Client: The target is a DUF4431 domain-containing protein from Caulobacter.

Target sequence: MLLAALMLLSAPNCLPHAGPQRLEGVLVAHTFPGPPNFESIKDGDTPERYWLLRLARPICVANDPKDPETGEGAKNVREIQLILAPEDFARYRPLLGKPIIAQGDFMSPMSGHHHTSILLQGVTLARRP

Starting minibinder: VDPEEIDREFQEFVERLVREGEERGDEKSRSVRIARLWLKIMENAGSVSDEELDLAVALQNLLFEEFMEEYRRRKRRQ

Predicted complex (target, then binder):
Amino acid sequence: MLLAALMLLSAPNCLPHAGPQRLEGVLVAHTFPGPPNFESIKDGDTPERYWLLRLARPICVANDPKDPETGEGAKNVREIQLILAPEDFARYRPLLGKPIIAQGDFMSPMSGHHHTSILLQGVTLARRP
Amino acid sequence: VDPEEIDREFQEFVERLVREGEERGDEKSRSVRIARLWLKIMENAGSVSDEELDLAVALQNLLFEEFMEEYRRRKRRQ
């Protein structure tokens, strides 16, 4: 009853899916199971290493009403996979493990290679003082 | 969008790039070279460095962008 009342009083103000985003967190890398099944490295799936923005507090991302097929939102987002170009990995490697500011645009997952419920593309990173 | 269809077709797209590039003698094209390197790293991913896994993801992102351009074009015609 108390939790239900709290939920009813809480009007989620999720971040819009469309448009430029500026997010703060820690840059981390994590290895996920990849092809063929995207389920278990121990069972033979190929390891894939992705860089993530790890958030201090969870966020939500609203559905994009103008793009229902590819603008799916997400709730309770704690980590955001970053879509990086080849030069970005070399450029930003010193930021691994550090507090950063990430700028970019949200992207909804559409492949087993997408390991978080929301991703960031068009990424620029900076060290957070 | 069906992630299993995309994953299967992406893998086939990359393998096709290599196979057709070799048949045409176009093995030195940038896309064919990227596809071959990605496939090689993925086959050996349990024994490569973190930096090589990062490279694989970078190559994958380039290939996936090219694949999705083709995939969306096909779906619009259907």

Consultant: All structures and binding effects here are predictions, so experiments might show something different.

Client: With the starting design as the template, the first mutant is A45P/Q60F. The binder's loop residue A45 touches target P47, and its Q60, in helix 3, hydrogen-bonds to target Y50 and H113. What happens?

Consultant: It ranks about the same, so the template stays. P45 still meets target P47. F60 rests against target H113 without the hydrogen bonds, and binder F10 loses touch with that histidine. Aromatic packing may compensate for the missing polar contacts.

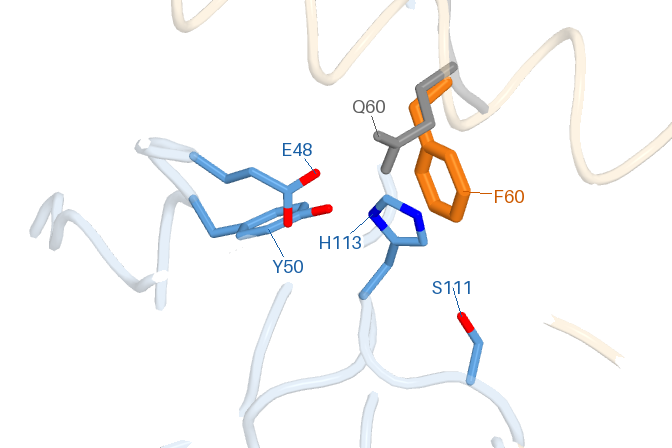
Q60F near target E48, Y50, S111 and H113, with the old side chain gray, the new one orange and target residues blue. In every panel, a dashed line is a polar contact in that particular model; the discussion ignores those that don't recur across predictions.

Client: What about V57L/F64G, in helix 3? V57 lies against target Y50 and F89, and F64 against target M110, S111 and H114.

Consultant: This is a far poorer predicted binder, with no reliable placement on the target. Glycine removes a broad packing surface and tends to weaken helices, while leucine may crowd the target's aromatic rings. Either could be responsible.

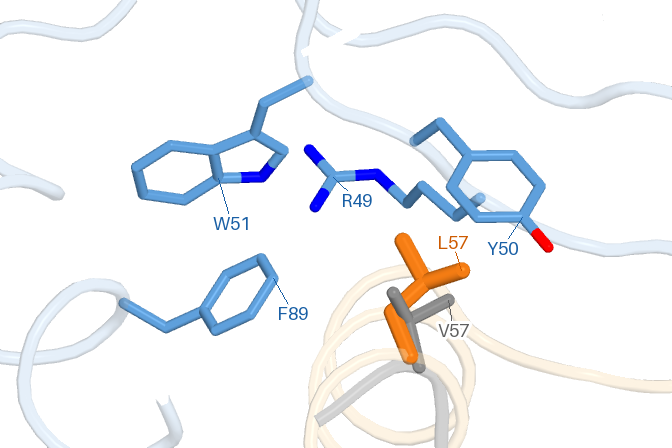
V57L overlaid on the template's pose, with target R49, Y50, W51 and F89.

Client: In W38M/R72F, W38 in helix 2 only grazes target H113, and R72 in helix 3 hardly reaches target M110. How does it fare?

Consultant: It is predicted to bind better and becomes the template. M38 makes no lasting target contact, but F72 settles against target T70 and M110. Binder V57 gains target E48 and R49, while binder F64 loses M110. A phenyl ring plausibly suits the methionine surface better than a charged group, though neither replacement is tested alone.

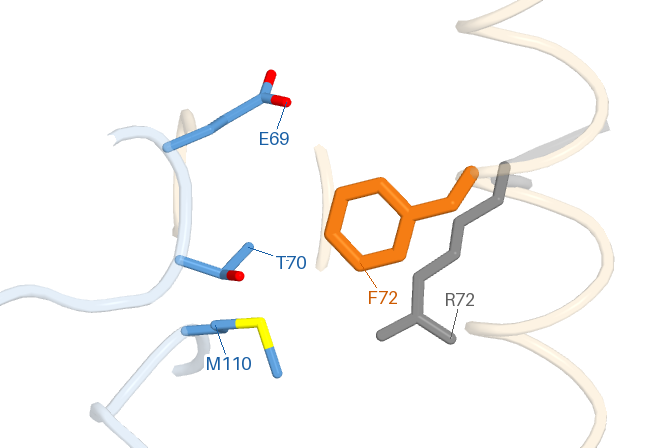
R72F beside target E69, T70 and M110.

Client: And V1L/L53F? V1, at the binder's N-terminus, touches target E69 and M110, and L53 in helix 3 leans on target R49.

Consultant: The pair is predicted to impair binding greatly. L1 keeps the same partners and F53 spreads across target P47, E48 and R49, but binder A45 and V57 lose their contacts with that stretch. The ring may be displacing its neighbors.

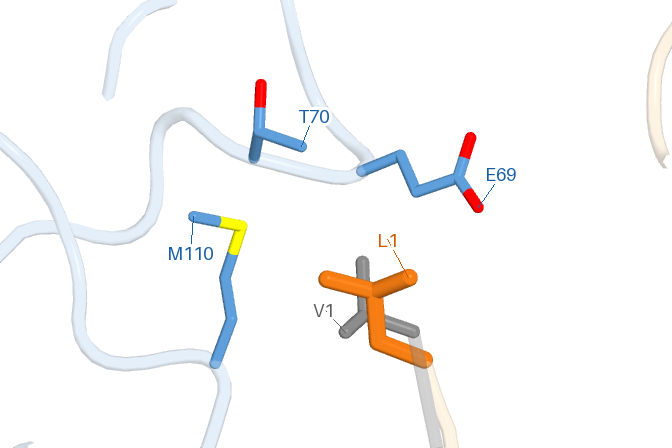
V1L with target E69, T70 and M110.

Client: Q60R/F72L changes the glutamine bonded to target Y50 and H113, and the phenylalanine on target T70 and M110. What is the result?

Consultant: It ranks far worse. R60 forms a salt bridge with target E48 and still touches H113, but the original hydrogen bonds vanish, and L72 finds no stable partner. Binder F10 loses target H113, and binder V57 loses target E48 and R49. The new charge pair apparently cannot offset these losses.

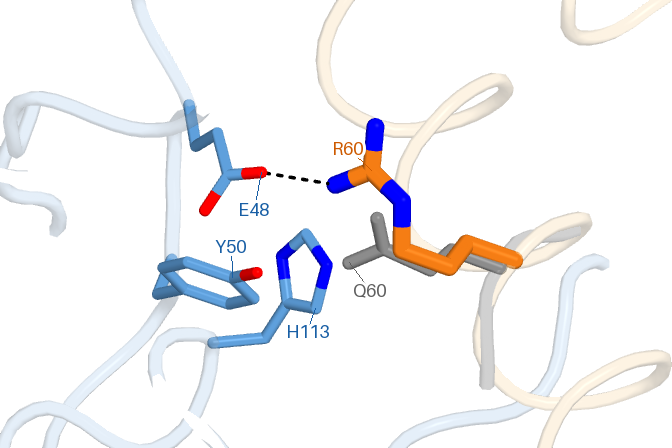
Q60R among target E48, Y50 and H113.

Client: How about D7L/L62Y? D7 in helix 1 touches target F38 and hydrogen-bonds to target S111 and the G112 backbone. L62 in helix 3 contacts target P86.

Consultant: This mutant is predicted to bind much worse, and its position is uncertain. Leucine's side chain cannot accept hydrogen bonds from the target loop, a likely cost, although the bulkier tyrosine may contribute.

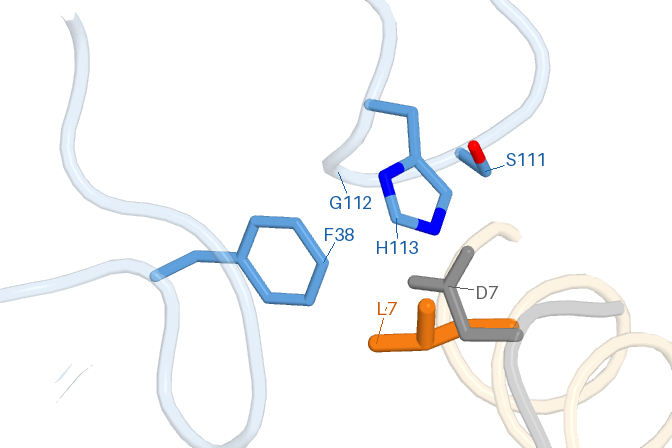
D7L beside target F38, S111, G112 and H113.

Client: L53Q/V57A alters the leucine on target R49 and the valine against target E48, R49, Y50 and F89. Where does it rank?

Consultant: About level with the template, which is kept. Q53 still lies along target R49, while A57 retains only target Y50. This suggests that position 53 need not be hydrophobic and that some of the valine's packing is dispensable.

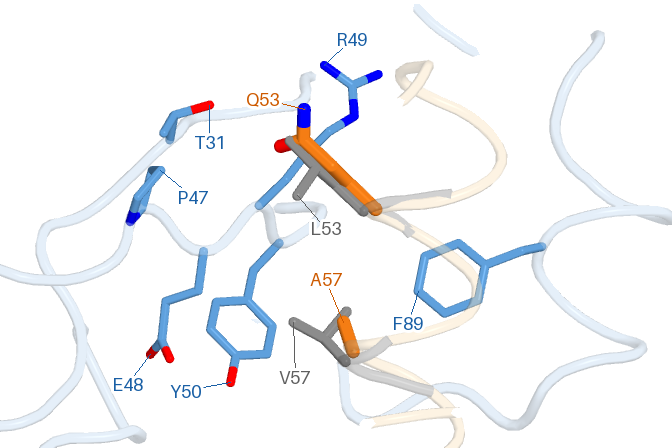
L53Q/V57A with target P47, E48, R49, Y50 and F89.

Client: What does L55R/A58R do? Both sit in helix 3, L55 against target P86 and A58 against target A85, P86 and F89.

Consultant: It is predicted to impair binding severely, and no dependable complex emerges. Long, charged side chains probably fit badly against this close, nonpolar patch.

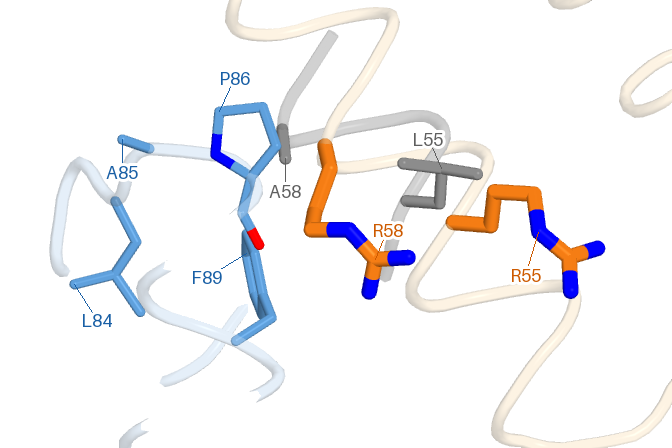
L55R/A58R near target L84, A85, P86 and F89.

Client: Take A45L/L59I. A45 meets target P47, while L59 in helix 3 just brushes target P86.

Consultant: That ranks far worse, with no trustworthy arrangement to inspect. Leucine may be too large for the loop contact, or the beta-branched isoleucine may unsettle the helix.

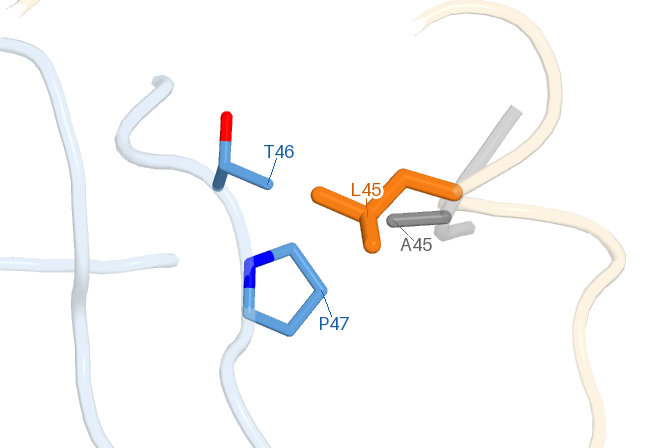
A45L superimposed on the template's pose, beside target T46 and P47.

Client: And L53E/D54L? L53 touches target R49. Its neighbor D54 forms salt bridges with target R49 and R93, hydrogen-bonds to target W51, and lies against that ring and F89.

Consultant: It is a much poorer predicted binder, and its docking is unresolved. Leucine can replace neither the aspartate's charge pairing nor its hydrogen bond. That seems the likelier cause, since position 53 tolerates glutamine in L53Q/V57A, but the glutamate cannot be cleared.

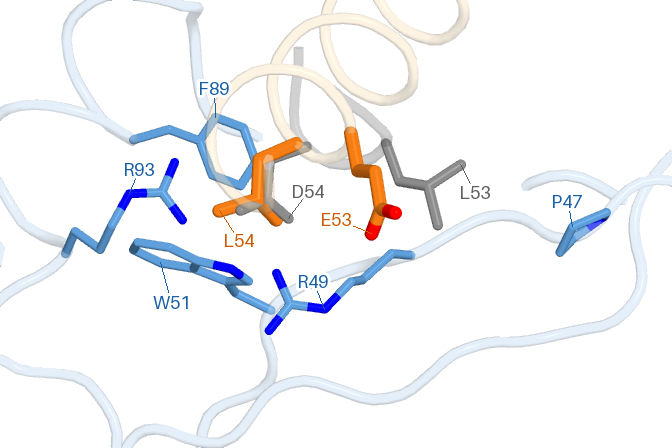
L53E/D54L overlaid on the template's pose, with target P47, R49, W51, F89 and R93.

Client: In D50E/A58V, D50 in helix 3 has a salt bridge to target R49, and A58 faces target A85, P86 and F89. What follows?

Consultant: The mutant is predicted to bind far worse and lacks a convincing orientation. Glutamate keeps the charge but extends its reach, while valine adds branching where space may be tight. Even conservative replacements could spoil the fit here.

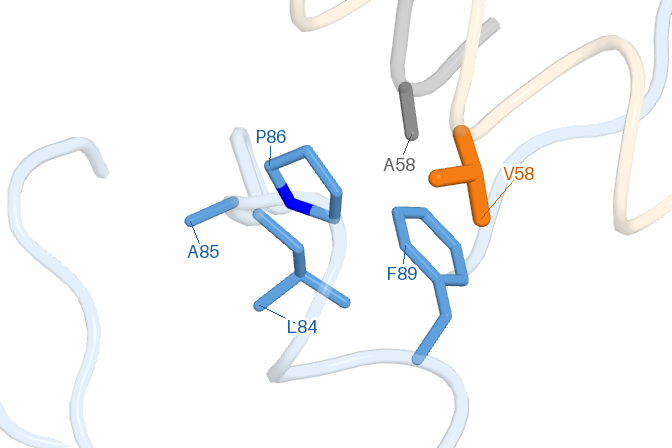
A58V with target L84, A85, P86 and F89.

Client: What about L55I/A58Y, at the leucine touching target P86 and that same alanine?

Consultant: It ranks much worse. Y58 contacts target P86 and F89, I55 has no persistent partner, and binder E51 gains a salt bridge to target R93. However, binder V57 loses target F89, and binder N61 loses its hydrogen bond to the target's L84 backbone. Tyrosine may prop the helix away from the surface.

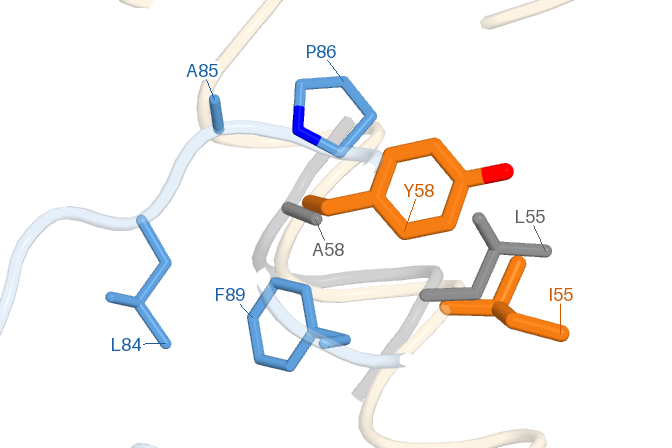
L55I/A58Y beside target L84, A85, P86 and F89.

Client: D7R/L53M replaces the aspartate bonded to target S111 and G112, along with the leucine on target R49. How does it compare?

Consultant: It is predicted to impair binding sharply, leaving the binding mode unclear. Arginine is longer than aspartate and donates hydrogen bonds instead of accepting them. Together with D7L/L62Y, this points to a need for D7, though neither mutant isolates it.

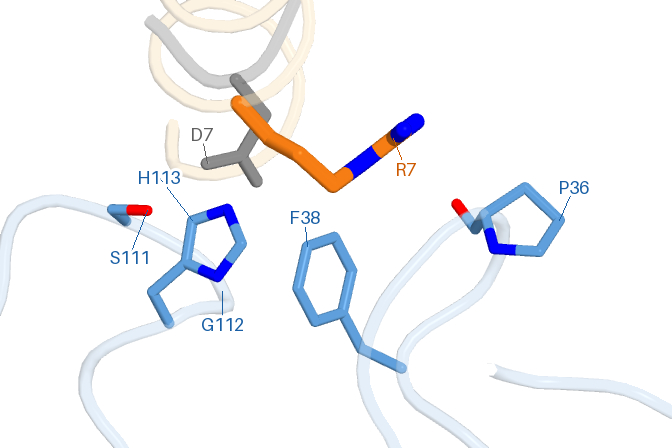
D7R placed on the template's pose, near target P36, F38, S111, G112 and H113.

Client: Consider P3F/A58G. P3 in helix 1 touches target M110, and A58 sits against target A85, P86 and F89.

Consultant: This is predicted to improve binding, and it becomes the template. F3 covers target P109, M110 and S111. G58 only skims target L84, A85, P86 and F89, while binder L59 now rests on P86. Removing the methyl group may let the helix settle closer, and the ring adds packing surface, but their shares are unknown.

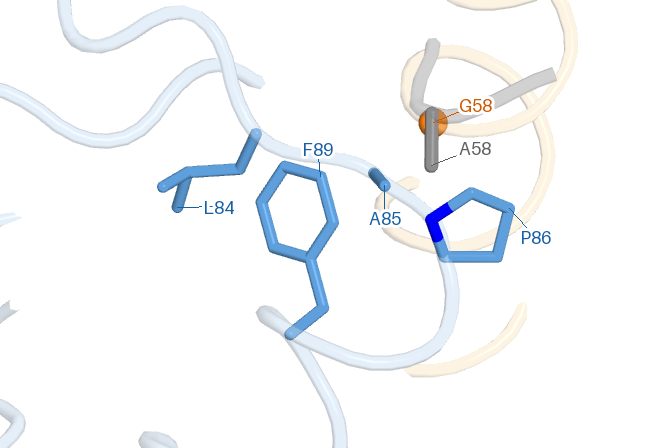
A58G facing target L84, A85, P86 and F89.

Client: What of F10Y/A45L? F10 in helix 1 contacts target H113, and A45 contacts target P47.

Consultant: It is a far poorer predicted binder that cannot be placed reliably. Both mutants containing A45L fare badly, which casts suspicion on the leucine, although tyrosine's hydroxyl could also be hard to accommodate.

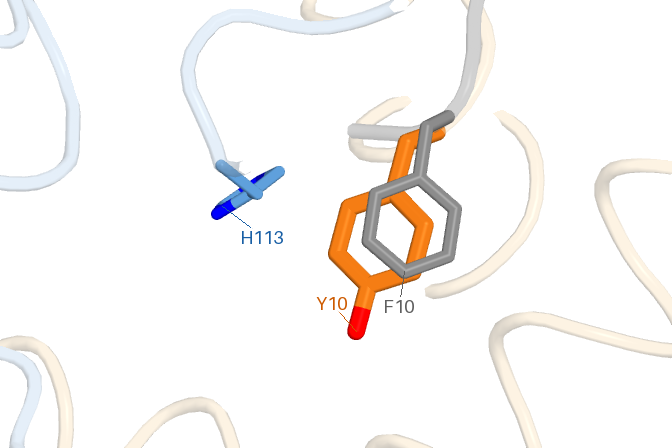
F10Y overlaid on the template's pose, next to target H113.

Client: F3K/Q60M changes the ring over target P109, M110 and S111, and the glutamine bonded to target Y50 and H113. What is predicted?

Consultant: It ranks far worse, without a well-defined complex. Lysine brings charge to a partly nonpolar patch, and methionine gives up the amide's hydrogen bonds. Since A45P/Q60F loses those bonds with little effect, their loss alone may not explain this.

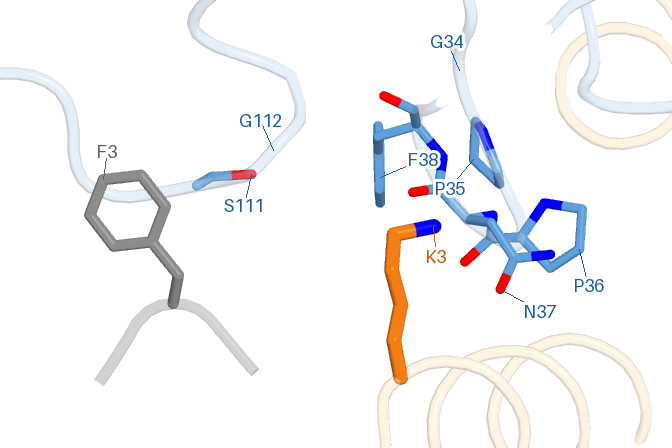
F3K superimposed on the template's pose, near target P35, P36, N37, F38, S111 and G112.

Client: And F3A/F72M? Both phenylalanines touch target M110, with F3 also on target P109 and S111, and F72 on target T70.

Consultant: Predicted binding is about unchanged, and the template stays. A3 scarcely reaches target M110 and S111, and M72 has no consistent contact. The lost contacts do not explain this tolerance, which cautions against crediting the earlier gains to the rings alone.

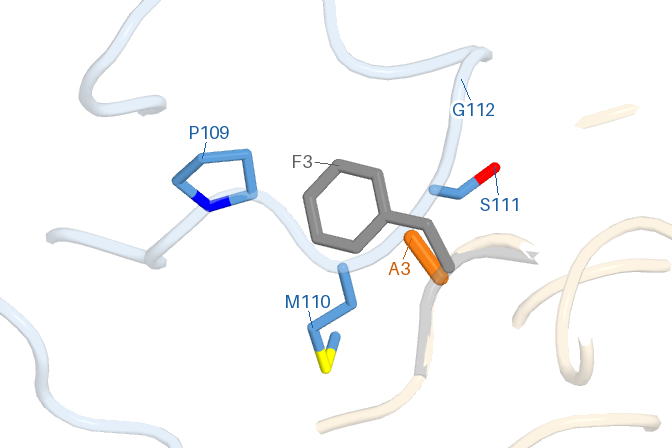
F3A with target P109, M110, S111 and G112.

Client: How does D50K/F64L do? D50 pairs with target R49, and F64 lies against target S111 and H114.

Consultant: It is predicted to bind much worse, with no credible placement. Lysine probably turns attraction to the arginine into repulsion, and leucine may cover the histidine less well than a flat ring does.

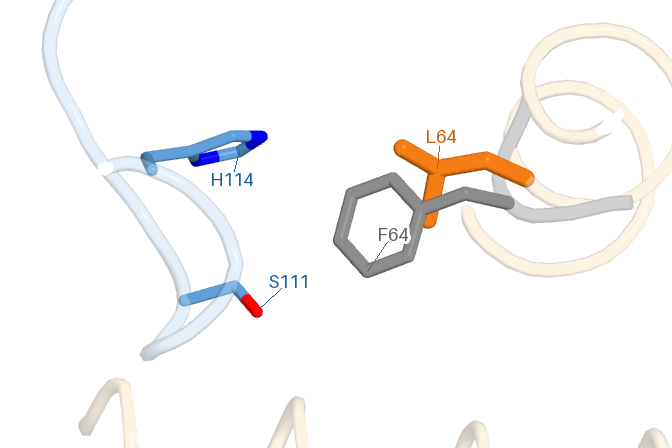
F64L overlaid on the template's pose, beside target S111 and H114.

Client: What about F3I/G58L? F3 covers target P109, M110 and S111, while G58 lightly meets target L84, A85, P86 and F89.

Consultant: That ranks far worse, and its geometry is uncertain. Position 3 accepts alanine in F3A/F72M, whereas every mutant with something larger than alanine at 58 fares badly. Crowding by leucine is therefore the likelier explanation.

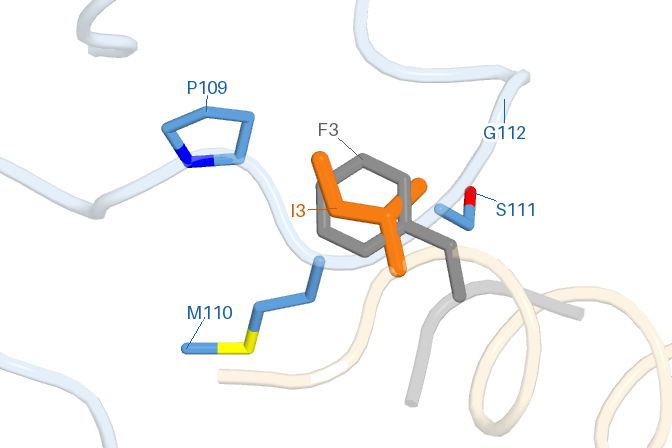
F3I near target P109, M110, S111 and G112.

Client: Which design is best overall?

Consultant: The template carrying P3F/W38M/A58G/R72F. It ranks far better than the start, and its interface is predicted with confidence.

Final sequence: VDFEEIDREFQEFVERLVREGEERGDEKSRSVRIARLMLKIMENAGSVSDEELDLAVGLQNLLFEEFMEEYFRRKRRQ

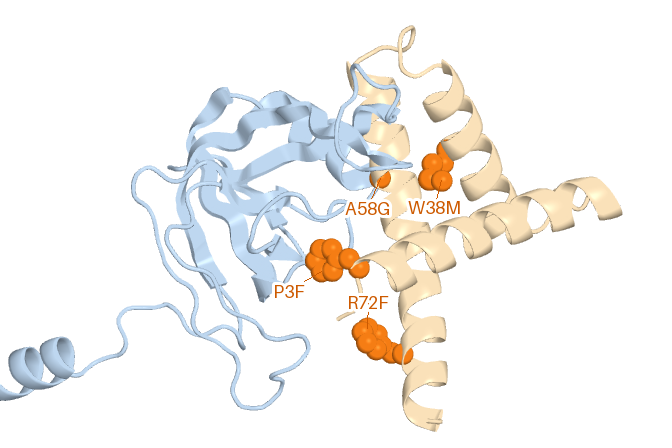
The final complex, with the target pale blue, the binder pale orange and side chains that differ from the start as orange spheres.

Client: What does this target want from a binder?

Consultant: The predictions favor an interface carried mainly by helix 3, though paired replacements make each position's role an inference. Short acidic side chains at binder 50 and 54 suit target R49, and binder D54 and E51 also pair with target R93. Position 58 is best kept tiny, glycine or alanine, with the surrounding leucines against target P86.

Farther along, binder Q60 hydrogen-bonds to target Y50 and H113, and binder N61 to the target's L84 backbone. The target loop from S111 to H114 appears to favor a hydrogen-bond acceptor, aspartate, at binder 7 and phenylalanines at 10 and 64. Phenylalanines at binder 3 and 72 cover target M110 but seem replaceable, and positions 53 and 57 tolerate glutamine and alanine together.

The predictions argue against bulk at binder 58, leucine at 45, replacing the aspartates at 7, 50 and 54, and positive charge at 3, 7, 50, 55, 58 or 60. They favor added packing or a new salt bridge only where the existing close fit survives.